How can a small protein grip a surface where charged side chains, which are costly to strip of water, lie beside nonpolar patches that favor burial? That is the problem posed by this site on a bacterial plasmid maintenance system killer protein, formed from helices and loops. The binder is an 80-residue minibinder that faces it mainly with β-strands.

Target sequence: MRHVMRYTLAMIKSFVDKATEQLFCEGSSKKLPVDVAGRALRKLDMLDAAVSVGDMRVPPGNRLHALQGDRAGQHAVSVNGQWRICFRFDGEDAYDVEICDYH

Starting binder sequence: MEKRAKIKVDGVEIDVELEEDKEEGSLYAVAQVVKDDLVIKTVFIAPLDSETAQVQYFVFRKVGDEYELISKGTKVVKIQ

Predicted structure:
């Protein structure tokens, strides 16, 4: 665990997968390159602190956008050209947080 | 040049150095400060060339072995 307080003070309410949850709670991931994991973690920290989806519009590199089709109701922010963070906002909390490959 | 920002929440001043991601064009910091029975969590975010940072903050109070969220908000602060 990164810190007990970080885990217990999380405003993200759910994750889709254990690898994303482990990155957020423990600060590292075996599933991602180290540089990708670092940037993803910063964006997870931003998401954890967000009180509305609009808060994720900054920085512009997030390329915040709504998802379509079978992911309608979700949003994504970019980590890099290959990876994004998908999530659903309900009220002031983030749910179903997942680091995905664009493929 | 080192960039800094600060915020005052519930009488507690939090002063941070902003981390640069030049590839993404962003400034970022996270800080947690403990005072008495309070824990104050802050996240600072800005575009790289901005004069201000957006700060999300959360105030928790320790109640027994647990933490209770007692306030939260967003403020804009000057980058120094």
């Amino acid at each position: 665990m990164r810190h007990v307080m970080r885990y217990t003070l999380a405003m993200i309410k759910s994750f889709v997968d254990k690898a994303t949850e482990q990155l957020f709670c423990e600060g590292s991931s075996k599933k991602l390159p180290v540089d990708v994991a670092g940037r993803a973690l910063r964006k997870l920290d931003m998401l954890d602190a967000a009180v509305s989806v609009g808060d994720m519009r900054v920085p512009p590199g997030n390329r915040l956008h709504a998802l379509q089709g079978d992911r309608a109701g979700q949003h994504a922010v970019s980590v890099n050209g290959q990876w994004r963070i998908c999530f659903r906002f309900d009220g002031e909390d983030a749910y179903d947080v997942e680091i995905c490959d664009y493929h | 040049m080192e960039k800094r920002a600060k915020i005052k929440v519930d009488g507690v001043e939090i002063d941070v150095e902003l981390e640069e991601d030049k590839e993404e064009g962003s400034l970022y910091a996270v800080a947690q400060v403990v005072k008495d029975d309070l824990v104050i969590k802050t996240v600072f975010i800005a575009p790289l060339d901005s004069e201000t940072a957006q700060v999300q903050y959360f105030v928790f109070r320790k109640v027994g072995d647990e933490y209770e969220l007692i306030s939260k908000g967003t403020k804009v602060v000057k980058i120094q």

All structures and changes in binding described here are computed, not measured. Each mutant is compared with the reference, the best design so far, and its substitution is carried forward only where stated.

What does E19D do on binder strand 3, where Glu19 only grazes the target's Arg42?

Result: Predicted binding is about the same. The shorter Asp19 makes no lasting contact, and the original one is probably too marginal to be missed.

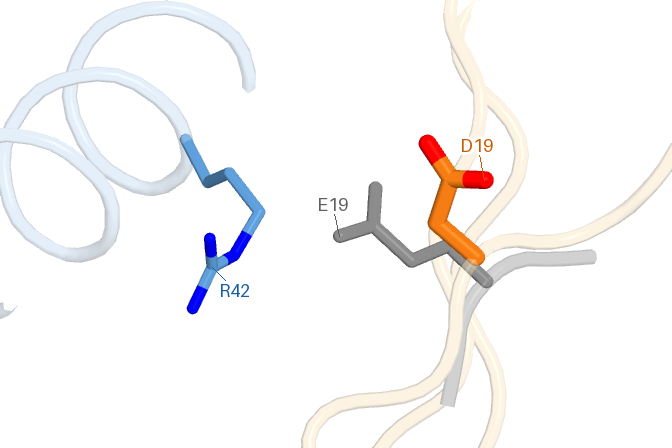
E19D near target Arg42, with the old side chain in gray, the new one in orange and the target residue in blue. The close-ups each come from a single predicted structure, whose polar contacts are dashed; the text counts only contacts that most of the models share.

How does K41M fare on strand 5, where the binder's Lys41 forms a salt bridge with target Asp48?

Result: Little change in affinity is expected. Met41 finds no stable partner and the binder shifts, loosening contacts with target Asp45 and Met46 while gaining others with Asp55 and Val58. These changes may offset one another.

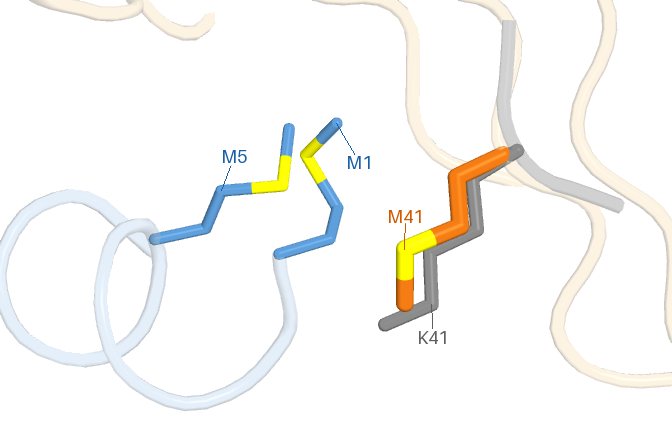
K41M near target Met1 and Met5, with the old binder superimposed on the new pose.

What follows from E23S, in a binder loop where Glu23 makes a salt bridge to target Arg39?

Result: Predicted binding is stronger, and this mutant becomes the reference. Ser23 hydrogen-bonds to the same arginine, and the binder settles differently. Its Val30 meets target Asp45 and its Gln32 reaches target Tyr7 and Thr8, while its Ser26 and Tyr28 release target Pro59 and Asp45, respectively. The shorter polar side chain may permit a better overall fit.

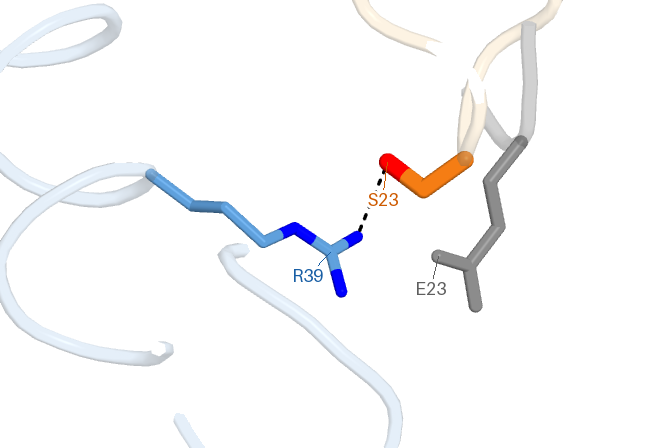
E23S beside target Arg39.

On strand 4, binder Gln32 lies against target Tyr7 and hydrogen-bonds to the backbone of target Thr8 and Leu9. What is the effect of Q32E?

Result: It is expected to reduce affinity greatly. The mutant cannot be placed reliably on the target, so its contacts are unknown. Glutamate has glutamine's shape but lacks its hydrogen-bond donor and adds a charge, either of which could matter.

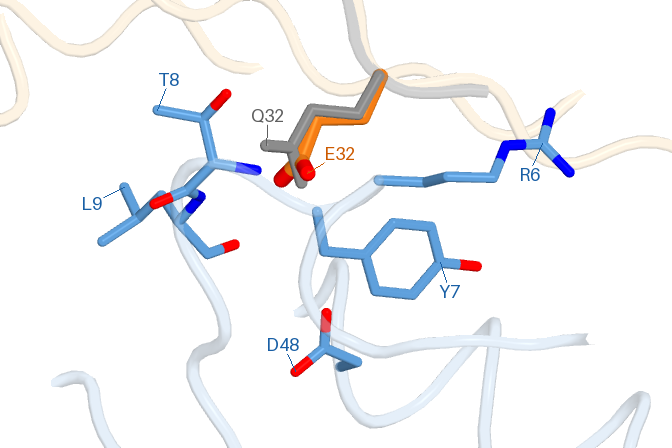
Q32E superimposed on the earlier pose, near target Tyr7, Thr8, Leu9 and Asp48.

And Q32R, which replaces the same glutamine beside target Tyr7, Thr8 and Leu9?

Result: Predicted binding is far weaker, again without a trustworthy placement. Since both charges fare badly, this position seems to prefer a neutral side chain, though arginine's bulk may also count.

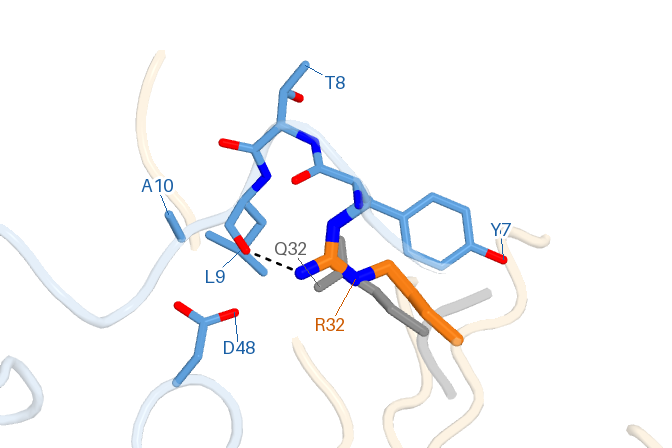
Q32R among target Tyr7, Thr8, Leu9, Ala10 and Asp48.

What happens with L69R on strand 7, where binder Leu69 rests on target Val51?

Result: The model gives weaker binding. Arg69 touches target Met11 and forms salt bridges with Glu92 and Asp93, while binder Gln32 loses its target contacts. Ion pairs often gain little in competition with water, and these may not repay the disturbed packing.

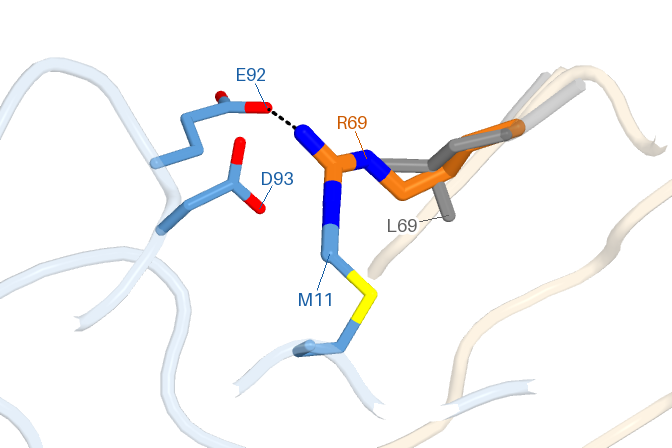
L69R near target Met11, Glu92 and Asp93, with the old binder superimposed on the new pose.

Binder Phe60, on strand 6, contacts target Leu9, Met11 and Val51. How does F60M compare?

Result: Affinity is expected to fall. Met60 retains only target Met11, and binder Gln32 loses its hydrogen bonds to the target backbone. A broad, rigid ring probably spans this nonpolar patch better than a flexible chain.

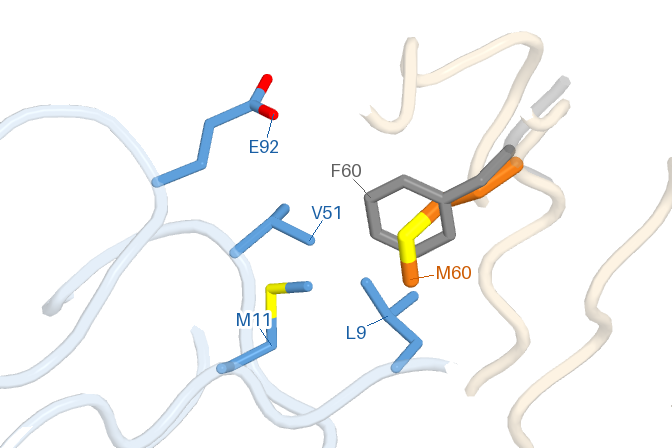
F60M among target Leu9, Met11, Val51 and Glu92.

What about Y67I on strand 7, where binder Tyr67 leans on target Leu9?

Result: Predicted binding holds roughly steady. Ile67 touches both Leu9 and Met11 of the target, so a branched nonpolar group seems adequate. Binder Gln32 loses its contacts here too, which suggests that this loss alone does not explain the previous two outcomes.

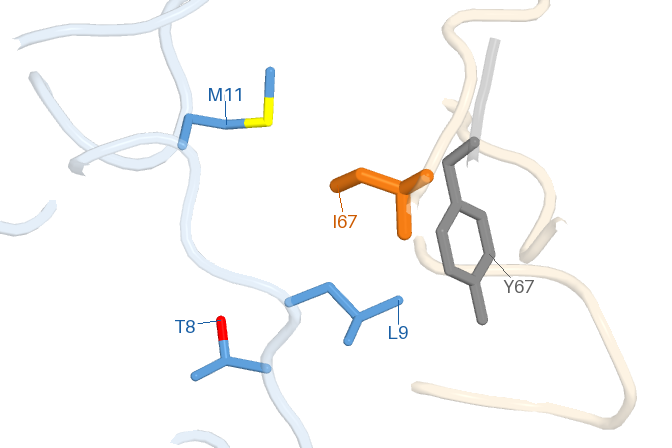
Y67I beside target Thr8, Leu9 and Met11.

Binder Lys41 now touches target Leu9 and Ala49, hydrogen-bonds to the backbone of Leu9 and Asp48, and pairs with the charge of Asp48. What does K41T do?

Result: Expected affinity is essentially unchanged. Thr41 keeps only the contact with target Ala49, while binder Val30 gains one with target Tyr7. As with K41M, the lysine appears dispensable, perhaps because its polar bonds only just repay the cost of shedding water.

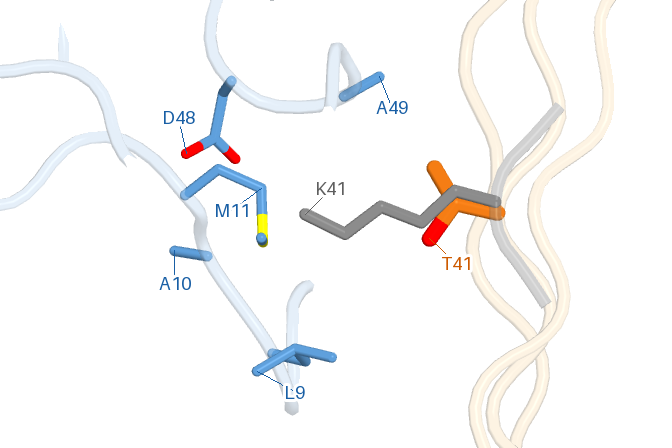
K41T near target Leu9, Ala10, Met11, Asp48 and Ala49.

How does Y28Q fare on strand 4, where binder Tyr28 lies against target Arg42 and Met46?

Result: Predicted binding is much stronger, and Y28Q joins E23S in the reference. Gln28 hydrogen-bonds to target Arg42, and binder Val43 picks up target Met46. Binder Glu24 trades its salt bridge with target Lys43 for contacts with Pro59 and the Gly61 backbone. A slim amide that accepts a hydrogen bond plausibly suits the arginine better than a bulky ring does.

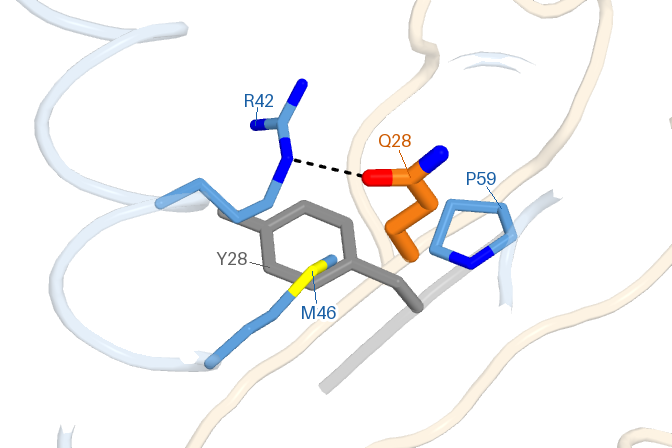
Y28Q among target Arg42, Met46 and Pro59.

Binder Ile45, on strand 5, sits against target Val58 and Pro59. What comes of I45L?

Result: A large loss of affinity is predicted. Leu45 keeps target Val58 but misses Pro59, and binder Glu24 leaves target Pro59 and Gly61 for Lys43. Because leucine and isoleucine are isomers, the likely issue is shape and the resulting coverage of the proline.

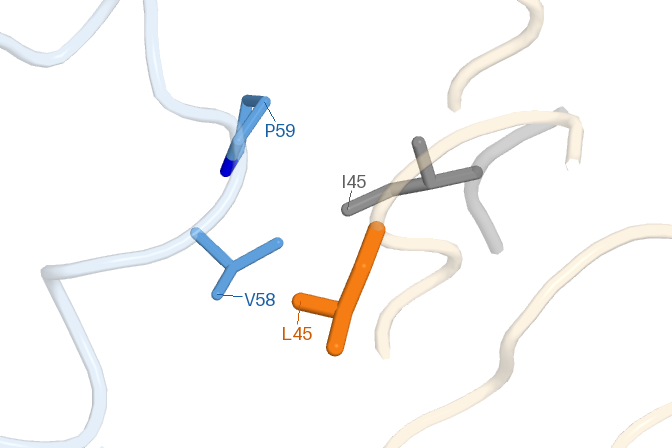
I45L beside target Val58 and Pro59.

What does K62W do on strand 6, where binder Lys62 has no persistent contact with the target?

Result: Predicted binding is weaker. Trp62 finds no partner either. Binder Val34 loses target Thr8 and binder Glu24 regains target Lys43, but these contacts do not clearly explain the decline.

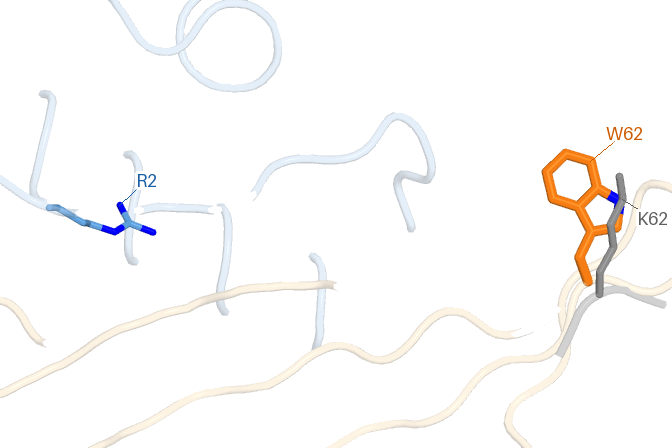
K62W near target Arg2.

How does I45Y compare, replacing the binder isoleucine that touches target Val58 and Pro59?

Result: It is expected to enhance affinity and is added to the reference. Tyr45 covers target Val58, Pro59 and Pro60, and binder Gln28 also reaches Pro59. Aromatic rings pack well against prolines, which may explain the gain. Binder Glu24 leaves target Pro59 and Gly61, now for salt bridges with Arg39 and Lys43, so that departure is unlikely to account for the I45L outcome by itself.

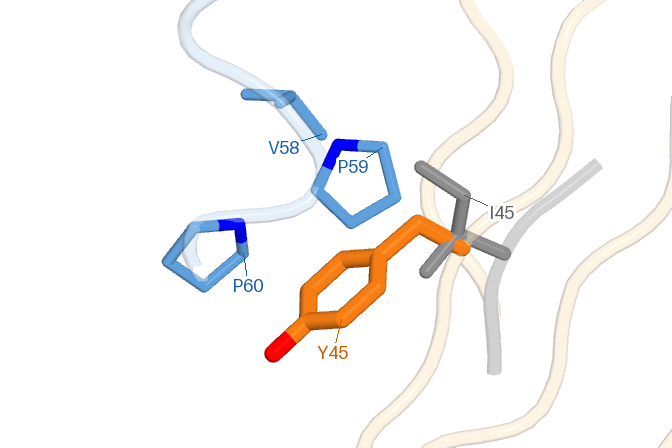
I45Y beside target Val58, Pro59 and Pro60.

On strand 6, binder Phe58 contacts target Ala49, Ala50, Val51 and Asp55. What is the effect of F58N?

Result: Computed binding stays about level. Asn58 still touches target Val51 and hydrogen-bonds to Asp55 and the Ala49 backbone. These polar bonds may make up for the lost ring.

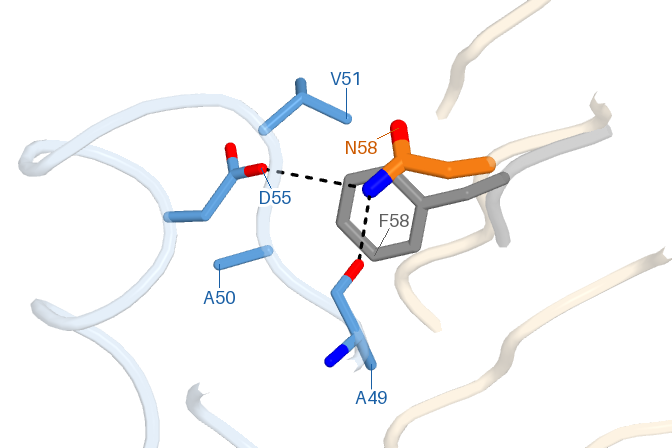
F58N among target Ala49, Ala50, Val51 and Asp55.

What about Q56Y on the same strand, where binder Gln56 hydrogen-bonds to the backbone of target Asp55?

Result: This substitution is expected to reduce affinity. Tyr56 rests against target Val58 without making that hydrogen bond, and the added packing is apparently a poor exchange.

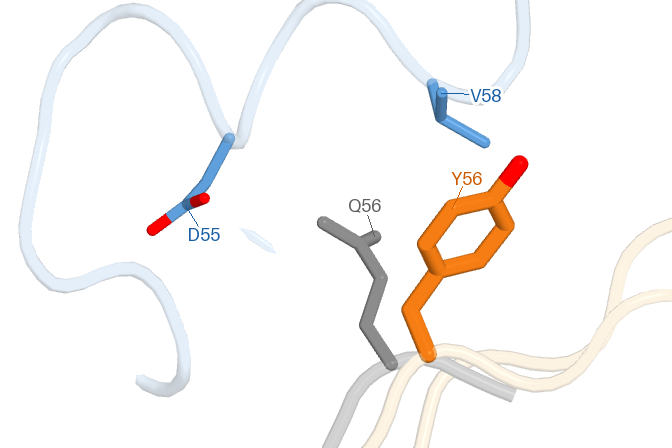
Q56Y beside target Asp55 and Val58.

Binder Val34, on strand 4, touches target Thr8. What follows from V34D?

Result: No appreciable change in binding is predicted. Asp34 hydrogen-bonds to the same threonine, whose mix of methyl and hydroxyl groups may accommodate either kind of neighbor.

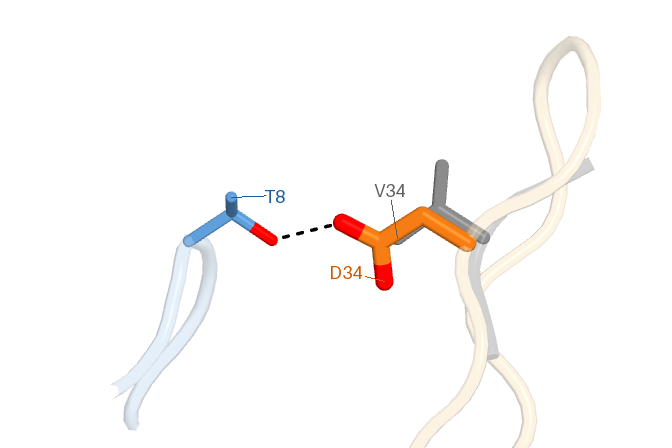
V34D beside target Thr8.

How does D21E fare on strand 3, where binder Asp21 forms salt bridges with target Arg39 and Arg42?

Result: Predicted affinity is much as before. Glu21 keeps both bridges and lies along target Arg39, while binder Ser23 and Glu24 lose their bonds to that arginine. The longer acid seems merely to redistribute the interactions.

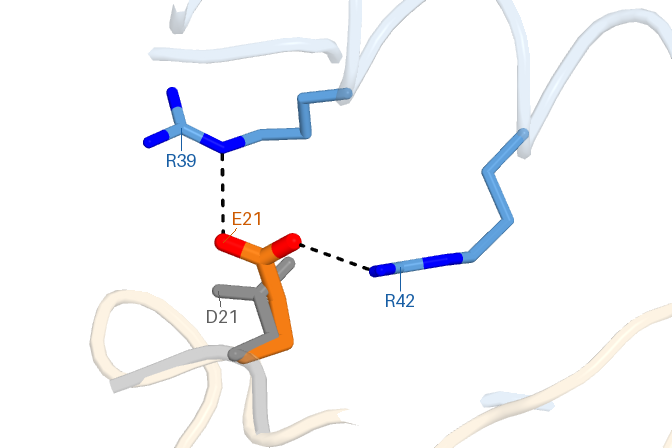
D21E beside target Arg39 and Arg42.

What does L69S do to the strand 7 position where binder Leu69 meets target Val51?

Result: Modelled binding is about equal to that of the reference. Ser69 only brushes target Val51 and Glu92. The leucine's packing thus appears to matter little, and the L69R penalty more likely reflects arginine's size or charge.

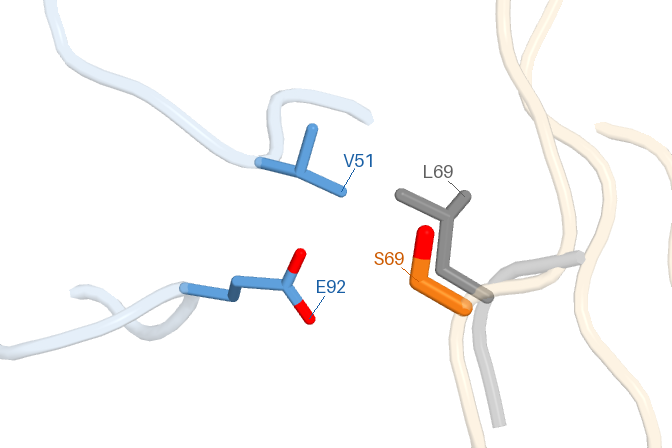
L69S near target Val51 and Glu92.

The best design overall is E23S+Y28Q+I45Y, with predicted binding far stronger than that of the starting binder.

Final binder sequence: MEKRAKIKVDGVEIDVELEEDKSEGSLQAVAQVVKDDLVIKTVFYAPLDSETAQVQYFVFRKVGDEYELISKGTKVVKIQ

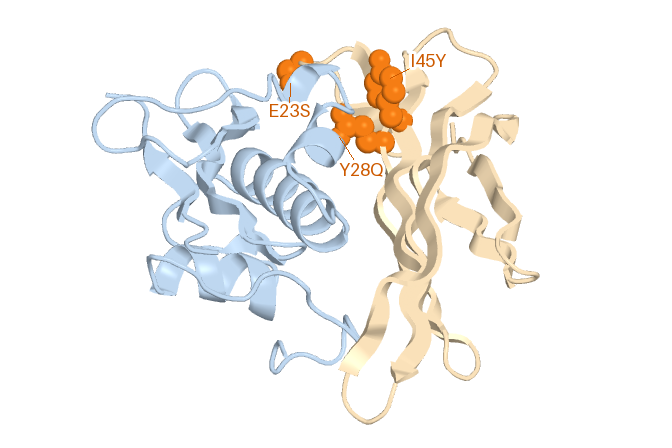
The final complex, with the target in pale blue, the binder in pale orange and the side chains that differ from the start as orange spheres.

What, then, does this target want from a binder? Facing its basic Arg39, Arg42 and Lys43, the predictions favor neutral hydrogen-bonding groups, serine at binder position 23 and glutamine at 28, set among acidic residues; either aspartate or glutamate serves at 21. They favor aromatic rings on two nonpolar patches: binder Tyr45 across target Val58, Pro59 and Pro60, and binder Phe60 across target Leu9, Met11 and Val51. They also favor keeping the binder's glutamines at 32, beside target Tyr7, and at 56, against the backbone of target Asp55.

Binder positions 19, 34, 41, 58 and 67 tolerate the single substitutions tried, and 69 accepts serine, so a visible contact is not always a necessary one. The predictions argue most strongly against glutamate or arginine at 32 and leucine at 45, and also against tyrosine at 56, methionine at 60, tryptophan at 62 and arginine at 69.